The target is an archaeal mRNA interferase toxin of the RelE/StbE family, from a type II toxin-antitoxin system: MNIPYEFELTETLENKFKKLQKKDRVLLIACRKKIFEIINNPYHYKHLKYEDRFRVHVRSSFILTYRVMEERKLVIFLDIEHHDNAYL

The starting design is a 93-residue minibinder: SEEEELEELIEIMDNLGRAVEAIVSELLRILKEGAGILTEEEKQKIFEEIMVAARAFLKFAALMFGPDEVSEESRELAKRIKRKAEEAEELMA

Predicted complex (target, then binder):
């Protein structure tokens, strides 16, 4: 039984979640499920060798990004964007 | 469907709450029963583990769910977890 990580949401992500409550509640719920999975195992997903952010899919077409502050046992959730807008 | 997704999320939260309550309860028991044997470093580590677990669950419940989305079980678990975290703080004072 793992102790889950503490977490924070950026202001950007909090604001997007507020909008999703009205616009796409199914996506919001899926994000909440993914956040739960991540705080229980933040390193399950790969990140690129030279990148300190993790990128995970939500509902196939959206990308949730986060960073792990391991020394604090803290996950910072950064943003949610559509797949087409997330790859720069 | 939205209803199916919400039911799964509620079950996930109930499972997290039960797991956290179990961990916090066991760690609190160790802190209480070991008070005369544990070093200050060991007490502090146990206390920090209690607080990390409690804050993760309570923050998840508070930030991720509207008032109508939290089950009665999770509400009761949150109360118990919060009370145990407060008890741990009292022991460390």
């Amino acid at each position: 039984m793992n102790i889950p990580y503490e977490f924070e949401l950026t202001e950007t992500l909090e604001n997007k979640f507020k909008k999703l409550q009205k616009k796409d509640r199914v996506l919001l719920i899926a994000c909440r499920k993914k956040i739960f999975e991540i705080i229980n195992n933040p390193y399950h997903y790969k990140h690129l060798k030279y990148e300190d952010r993790f990128r995970v899919h939500v509902r196939s077409s959206f990308i949730l990004t986060y960073r792990v502050m391991e020394e604090r046992k803290l996950v910072i959730f950064l943003d949610i964007e559509h797949h087409d807008n997330a790859y720069l | 469907s939205e209803e199916e997704e919400l039911e799964e999320l509620i079950e996930i939260m109930d499972n997290l709450g039960r797991a956290v309550e179990a961990i916090v309860s066991e760690l609190l028991r160790i802190l209480k029963e070991g008070a005369g044997i544990l070093t200050e470093e060991e007490k502090q580590k146990i206390f920090e583990e209690i607080m990390v677990a409690a804050r993760a669950f309570l923050k998840f419940a508070a930030l991720m769910f509207g008032p109508d989305e939290v089950s009665e079980e999770s509400r009761e678990l949150a109360k118990r977890i919060k009370r145990k975290a407060e008890e741990a703080e009292e022991l460390m004072a």

Two binder helices and a loop cover a site with a hydrophobic centre, formed by target F7, I35 and F36. The target's N-terminal M1, I3 and P4 lie to one side, and its basic R25, R32 and K33 to the other. All structures and binding outcomes here are computed predictions, not measurements. Each variant is made from the running best, initially the starting design.

## Variant 1: I12Y

Binder I12, in the first helix, rests against target F36. How should I12Y rank against the running best?

The two are predicted to be level. Tyrosine keeps F36 and adds target K33, but the salt bridge from binder K59 to target E6 is lost, perhaps offsetting that gain.

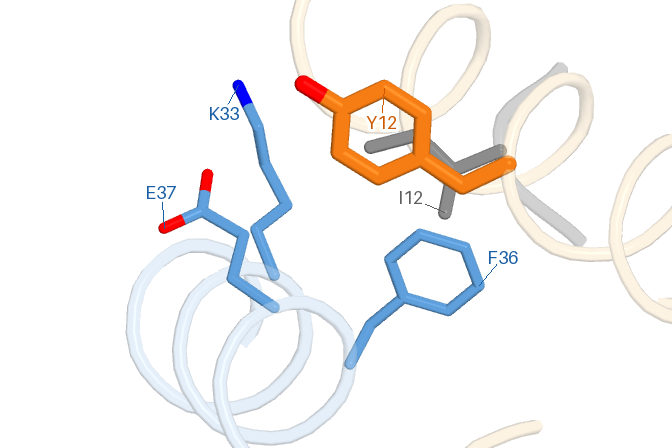
I12Y beside target K33, F36 and E37, with the old side chain gray, the new one orange and target residues blue. The close-ups each come from a single predicted structure, whose polar contacts are dashed; some don't hold up in repeat predictions, and the text doesn't count them.

## Variant 2: F60W

In the second helix, binder F60 meets target F7, I35 and F36. Is it true that F60W weakens binding?

No, predicted binding is about as good. Tryptophan loses I35 but keeps both aromatic partners, which may be enough, even as binder contacts with target I3 and P4 slip away.

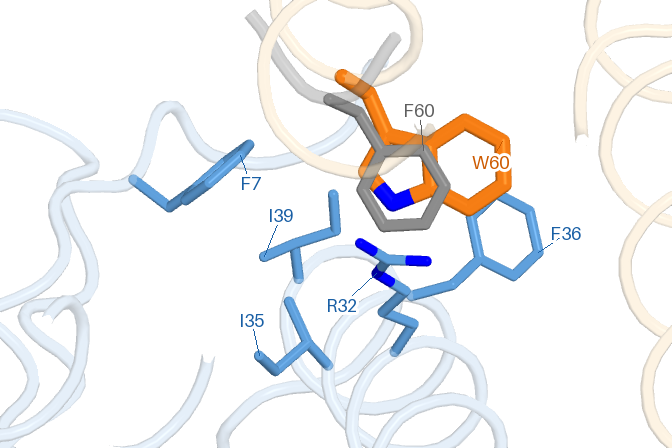
F60W among target F7, R32, I35, F36 and I39.

## Variant 3: E5L

Binder E5, in the first helix, forms a salt bridge with target K33. Would E5L bind less well?

No, it is expected to bind about as well. Leucine only grazes target V26, I29 and R59, so the bridge seems dispensable in this design.

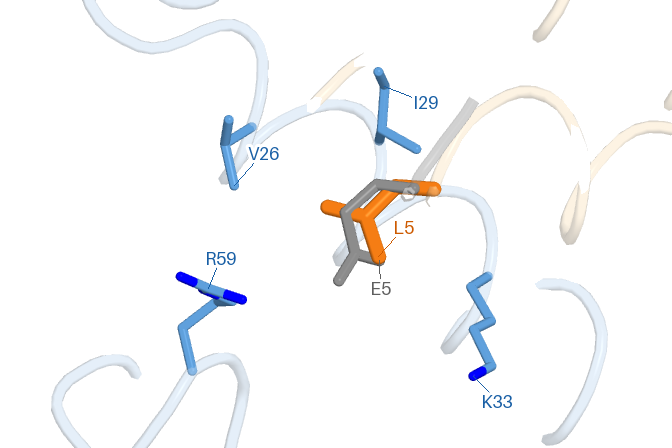
E5L near target V26, I29, K33 and R59.

## Variant 4: L9D

One turn along, binder L9 lies against target I29, R32 and K33. Does L9D enhance binding?

No, modelled binding is essentially unaltered. Aspartate keeps I29 and forms a salt bridge with R32, which may repay the loss of hydrophobic surface.

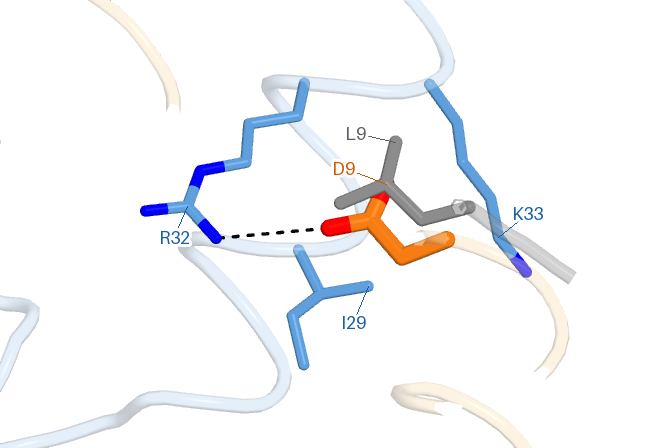
L9D with target I29, R32 and K33.

## Variant 5: A56M

Binder A56, in the second helix, touches target P4. What outcome should we expect from A56M?

Binding is likely comparable. Methionine still touches P4, and its extra length finds no new partner, while binder R55 and K59 lose contacts with target E6.

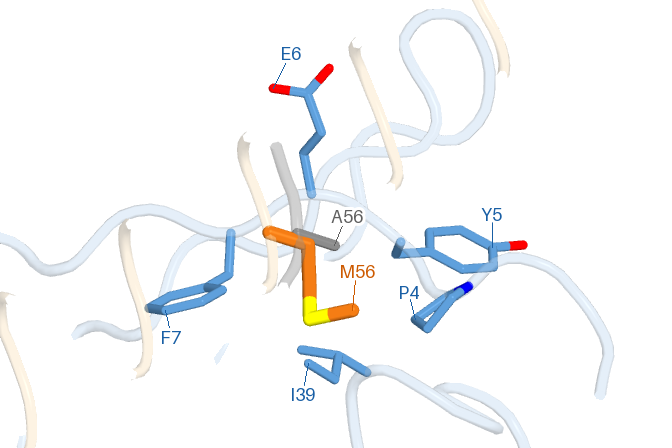
A56M near target P4, Y5, E6, F7 and I39.

## Variant 6: I23L

Binder I23, in the first helix, contacts target I3. Where should I23L rank against the running best?

It comes out level in the prediction. Leucine, similar in size and hydrophobicity, keeps the I3 contact.

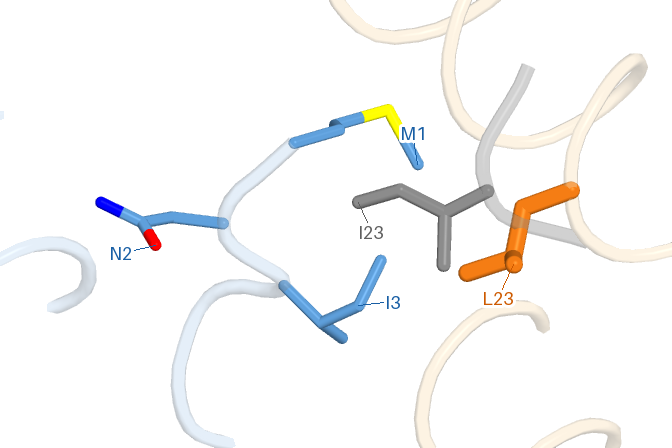
I23L beside target M1, N2 and I3.

## Variant 7: A19D

Binder A19, also in the first helix, sits against target M1. Is it true that A19D costs some binding?

No, the variant is predicted to bind about as well. Aspartate still meets M1, and the site may be exposed enough to keep its charge solvated.

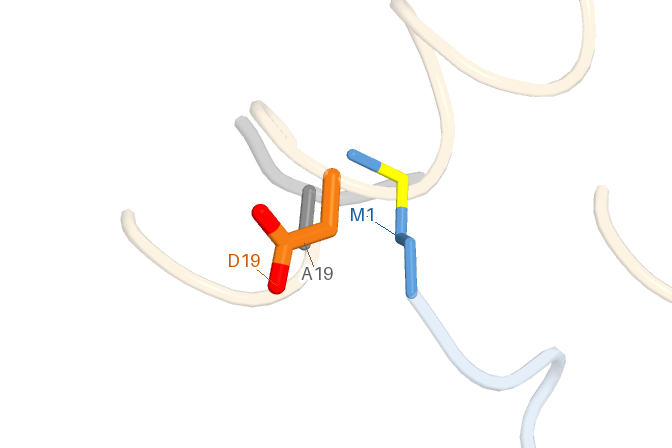
A19D beside target M1.

## Variant 8: I12V

I12V shortens binder I12, which leans on target F36. Would this variant bind less well?

No, computed binding is about the same. Valine still reaches F36, suggesting that the missing carbon matters little.

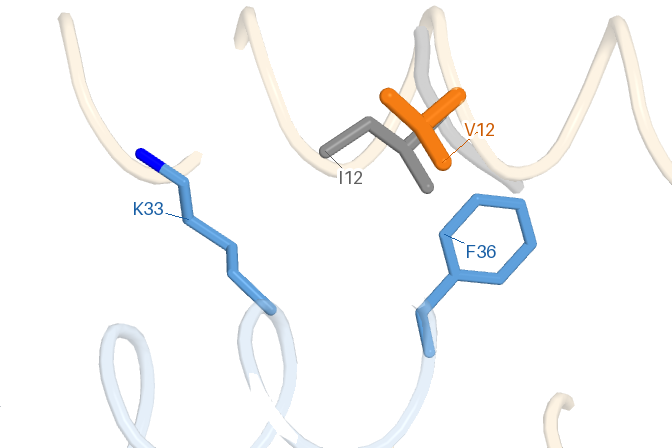
I12V with target K33 and F36.

## Variant 9: F60I

F60I removes the binder ring that meets target F7, I35 and F36. Does it enhance binding?

No, predicted binding hardly changes, and the starting design remains the running best. Isoleucine keeps F7 and F36 and trades I35 for target I39. Together with F60W, this suggests that the position accepts several hydrophobic shapes.

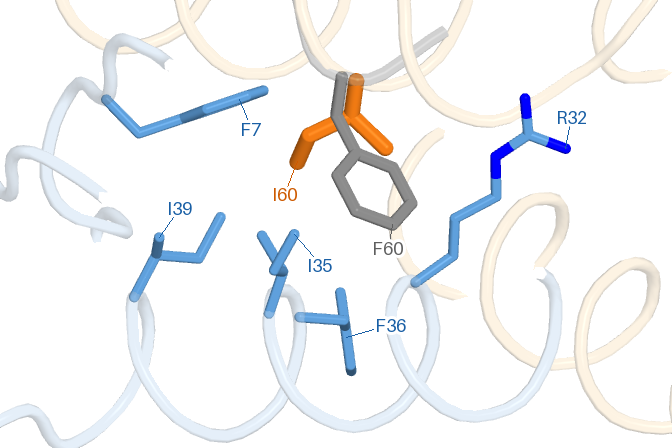
F60I among target F7, R32, I35, F36 and I39.

## Variant 10: F65K

Binder F65, in the loop after the second helix, only brushes target R32. What should we expect from F65K?

Predicted binding improves greatly, and this becomes the running best. Lysine also barely reaches R32, but its neighbours rearrange. Binder L63 takes over from M64 in making a backbone hydrogen bond to R32 and gains target I35, while binder F60 gains R32 and M64 leaves target L9 and F17. The benefit probably comes from reseating the loop, with lysine better suited to solvent than phenylalanine.

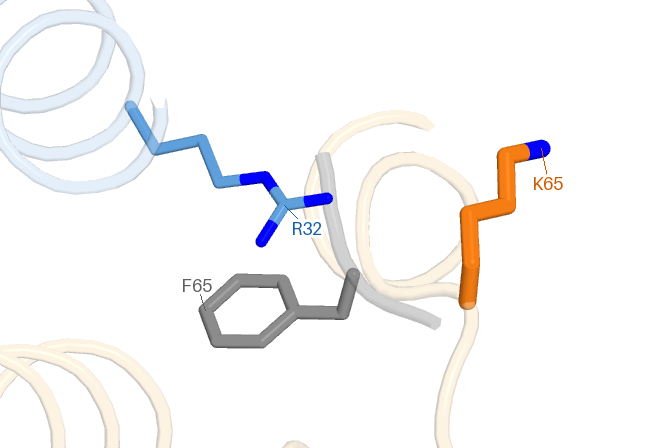
F65K near target R32, with the old binder laid onto the new pose.

## Variant 11: D68Q

With F65K in place, binder loop residue D68 forms a salt bridge with target R25. How should D68Q rank?

It is predicted to fall below the running best. Neutral glutamine makes no lasting target contact, suggesting that the charge is what holds this position to R25.

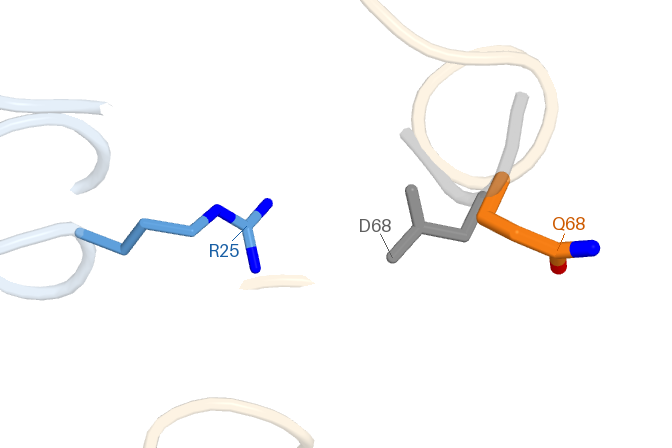
D68Q beside target R25.

## Variant 12: E5I

Binder E5 still pairs with target K33. Is it true that E5I weakens binding?

Yes, predicted binding is far weaker. Isoleucine touches target I29 but gives up the bridge, and another, from binder R55 to target E6, also goes. E5L is tolerated in the starting design, so the K33 bridge may matter more after F65K, or β-branched isoleucine may suit the helix less than leucine does.

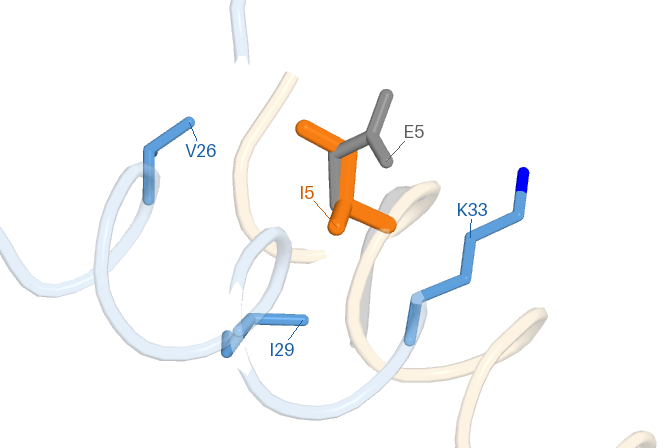
E5I near target V26, I29 and K33.

## Variant 13: A56K

A56K replaces the small binder residue facing target P4. Would it bind less well?

Yes, much less well in the prediction. Lysine contacts target I3 instead, and binder V20, E49 and F60 lose target P4, I3 and I35, respectively. Since the starting design tolerates methionine, charge in a nonpolar spot may be more to blame than size, though the backgrounds differ.

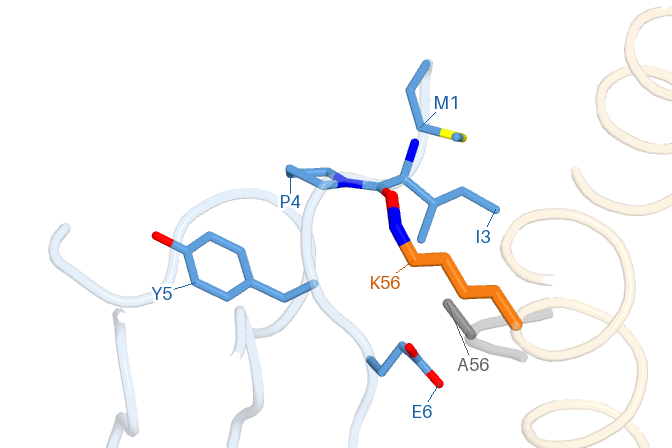
A56K near target M1, I3, P4, Y5 and E6.

## Variant 14: V52R

Binder V52, in the second helix, only skims target I3, P4, Y5, E6 and K73. Does V52R enhance binding?

Yes, it enhances predicted binding and joins F65K in the running best. Arginine settles against I3, E6 and K73. Its length probably spans a gap that valine cannot, and its charge may suit E6, although no salt bridge appears.

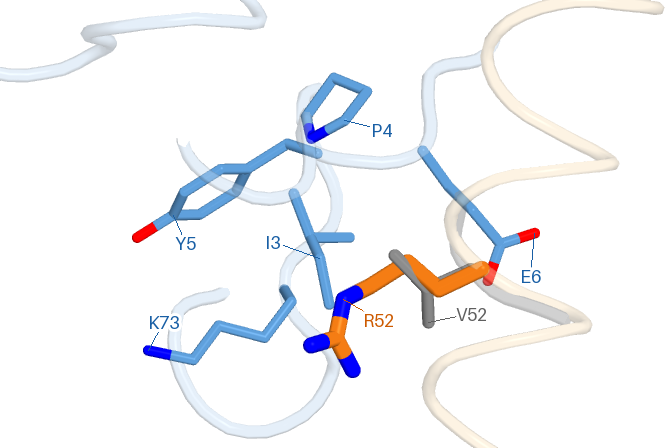
V52R with target I3, P4, Y5, E6 and K73.

## Variant 15: V20F

Binder V20, in the first helix, rests on target P4. What is the expected outcome of V20F?

Binding is likely to be greatly impaired. Phenylalanine keeps P4, but binder A56 loses it and binder L63 loses target I35. The ring may wedge the surfaces apart.

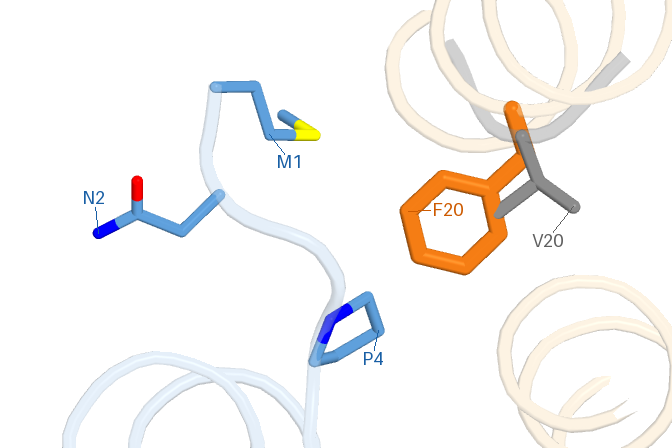
V20F beside target M1, N2 and P4.

## Variant 16: E2H

Early in the first helix, binder E2 contacts target R25 and V26, forming a salt bridge with R25. Where should E2H rank?

Its predicted binding is below that of the running best. Histidine retains only V26, so the likely cost is the lost charge pair, as with D68Q.

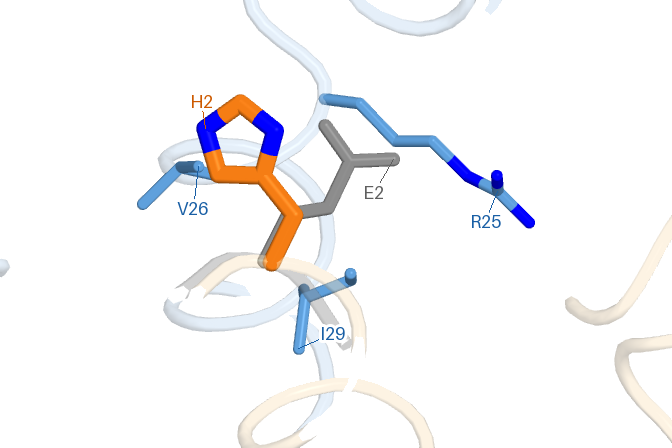
E2H near target R25, V26 and I29.

## Variant 17: G66E

Binder loop residue G66 has no stable contact with the target. Is it true that G66E reduces binding?

No, it is predicted to bind better and becomes the running best. Glutamate only grazes target Q21 and R25, so direct contacts do not explain the gain. It may add attraction to this basic patch or steady the loop.

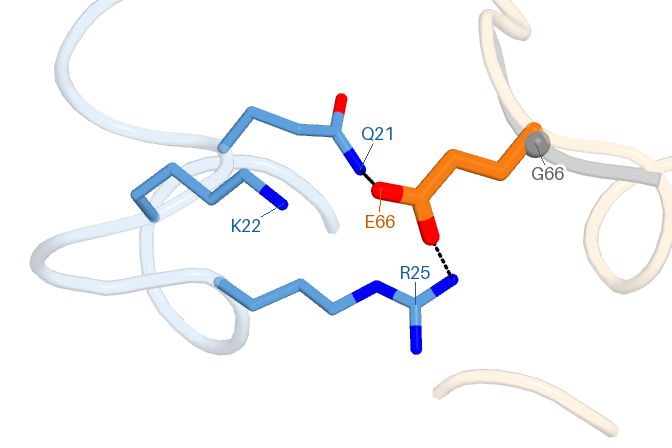
G66E near target Q21, K22 and R25.

## What the target asks of a binder

The best design overall carries V52R+F65K+G66E and is predicted to bind far better than the start: SEEEELEELIEIMDNLGRAVEAIVSELLRILKEGAGILTEEEKQKIFEEIMRAARAFLKFAALMKEPDEVSEESRELAKRIKRKAEEAEELMA

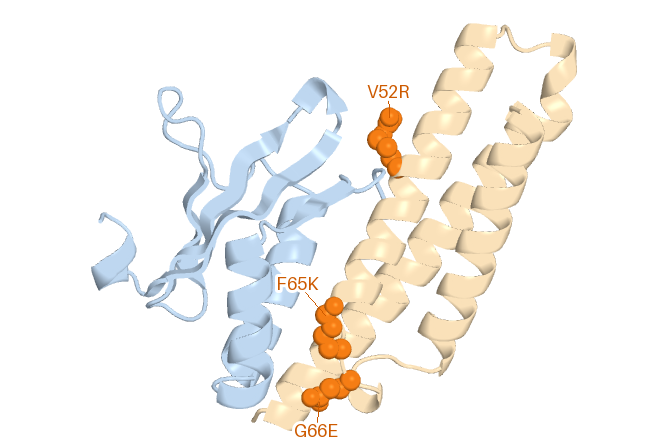
The final complex, with the target pale blue, the binder pale orange and the side chains that differ from the start as orange spheres.

The predictions favor a hydrophobic centre, with binder I12, L16, F60 and L63 covering target F7, I35 and F36. Exact shape at positions 12 and 60 matters little, at least in the starting design. Around this centre they favor acids facing the target's basic residues: binder E2, D68 and E69 at R25, E69 also at R32, and E5 and E8 at K33. They also prefer lysine to phenylalanine at binder position 65, glutamate to glycine at 66, and a long arginine at 52 reaching target E6 and K73.

Beside target P4, the predictions favor keeping binder positions 20 and 56 nonpolar, with a small side chain at 20. They argue against a bulky ring at 20, lysine at 56, isoleucine at 5, and removing the acids at 2 and 68.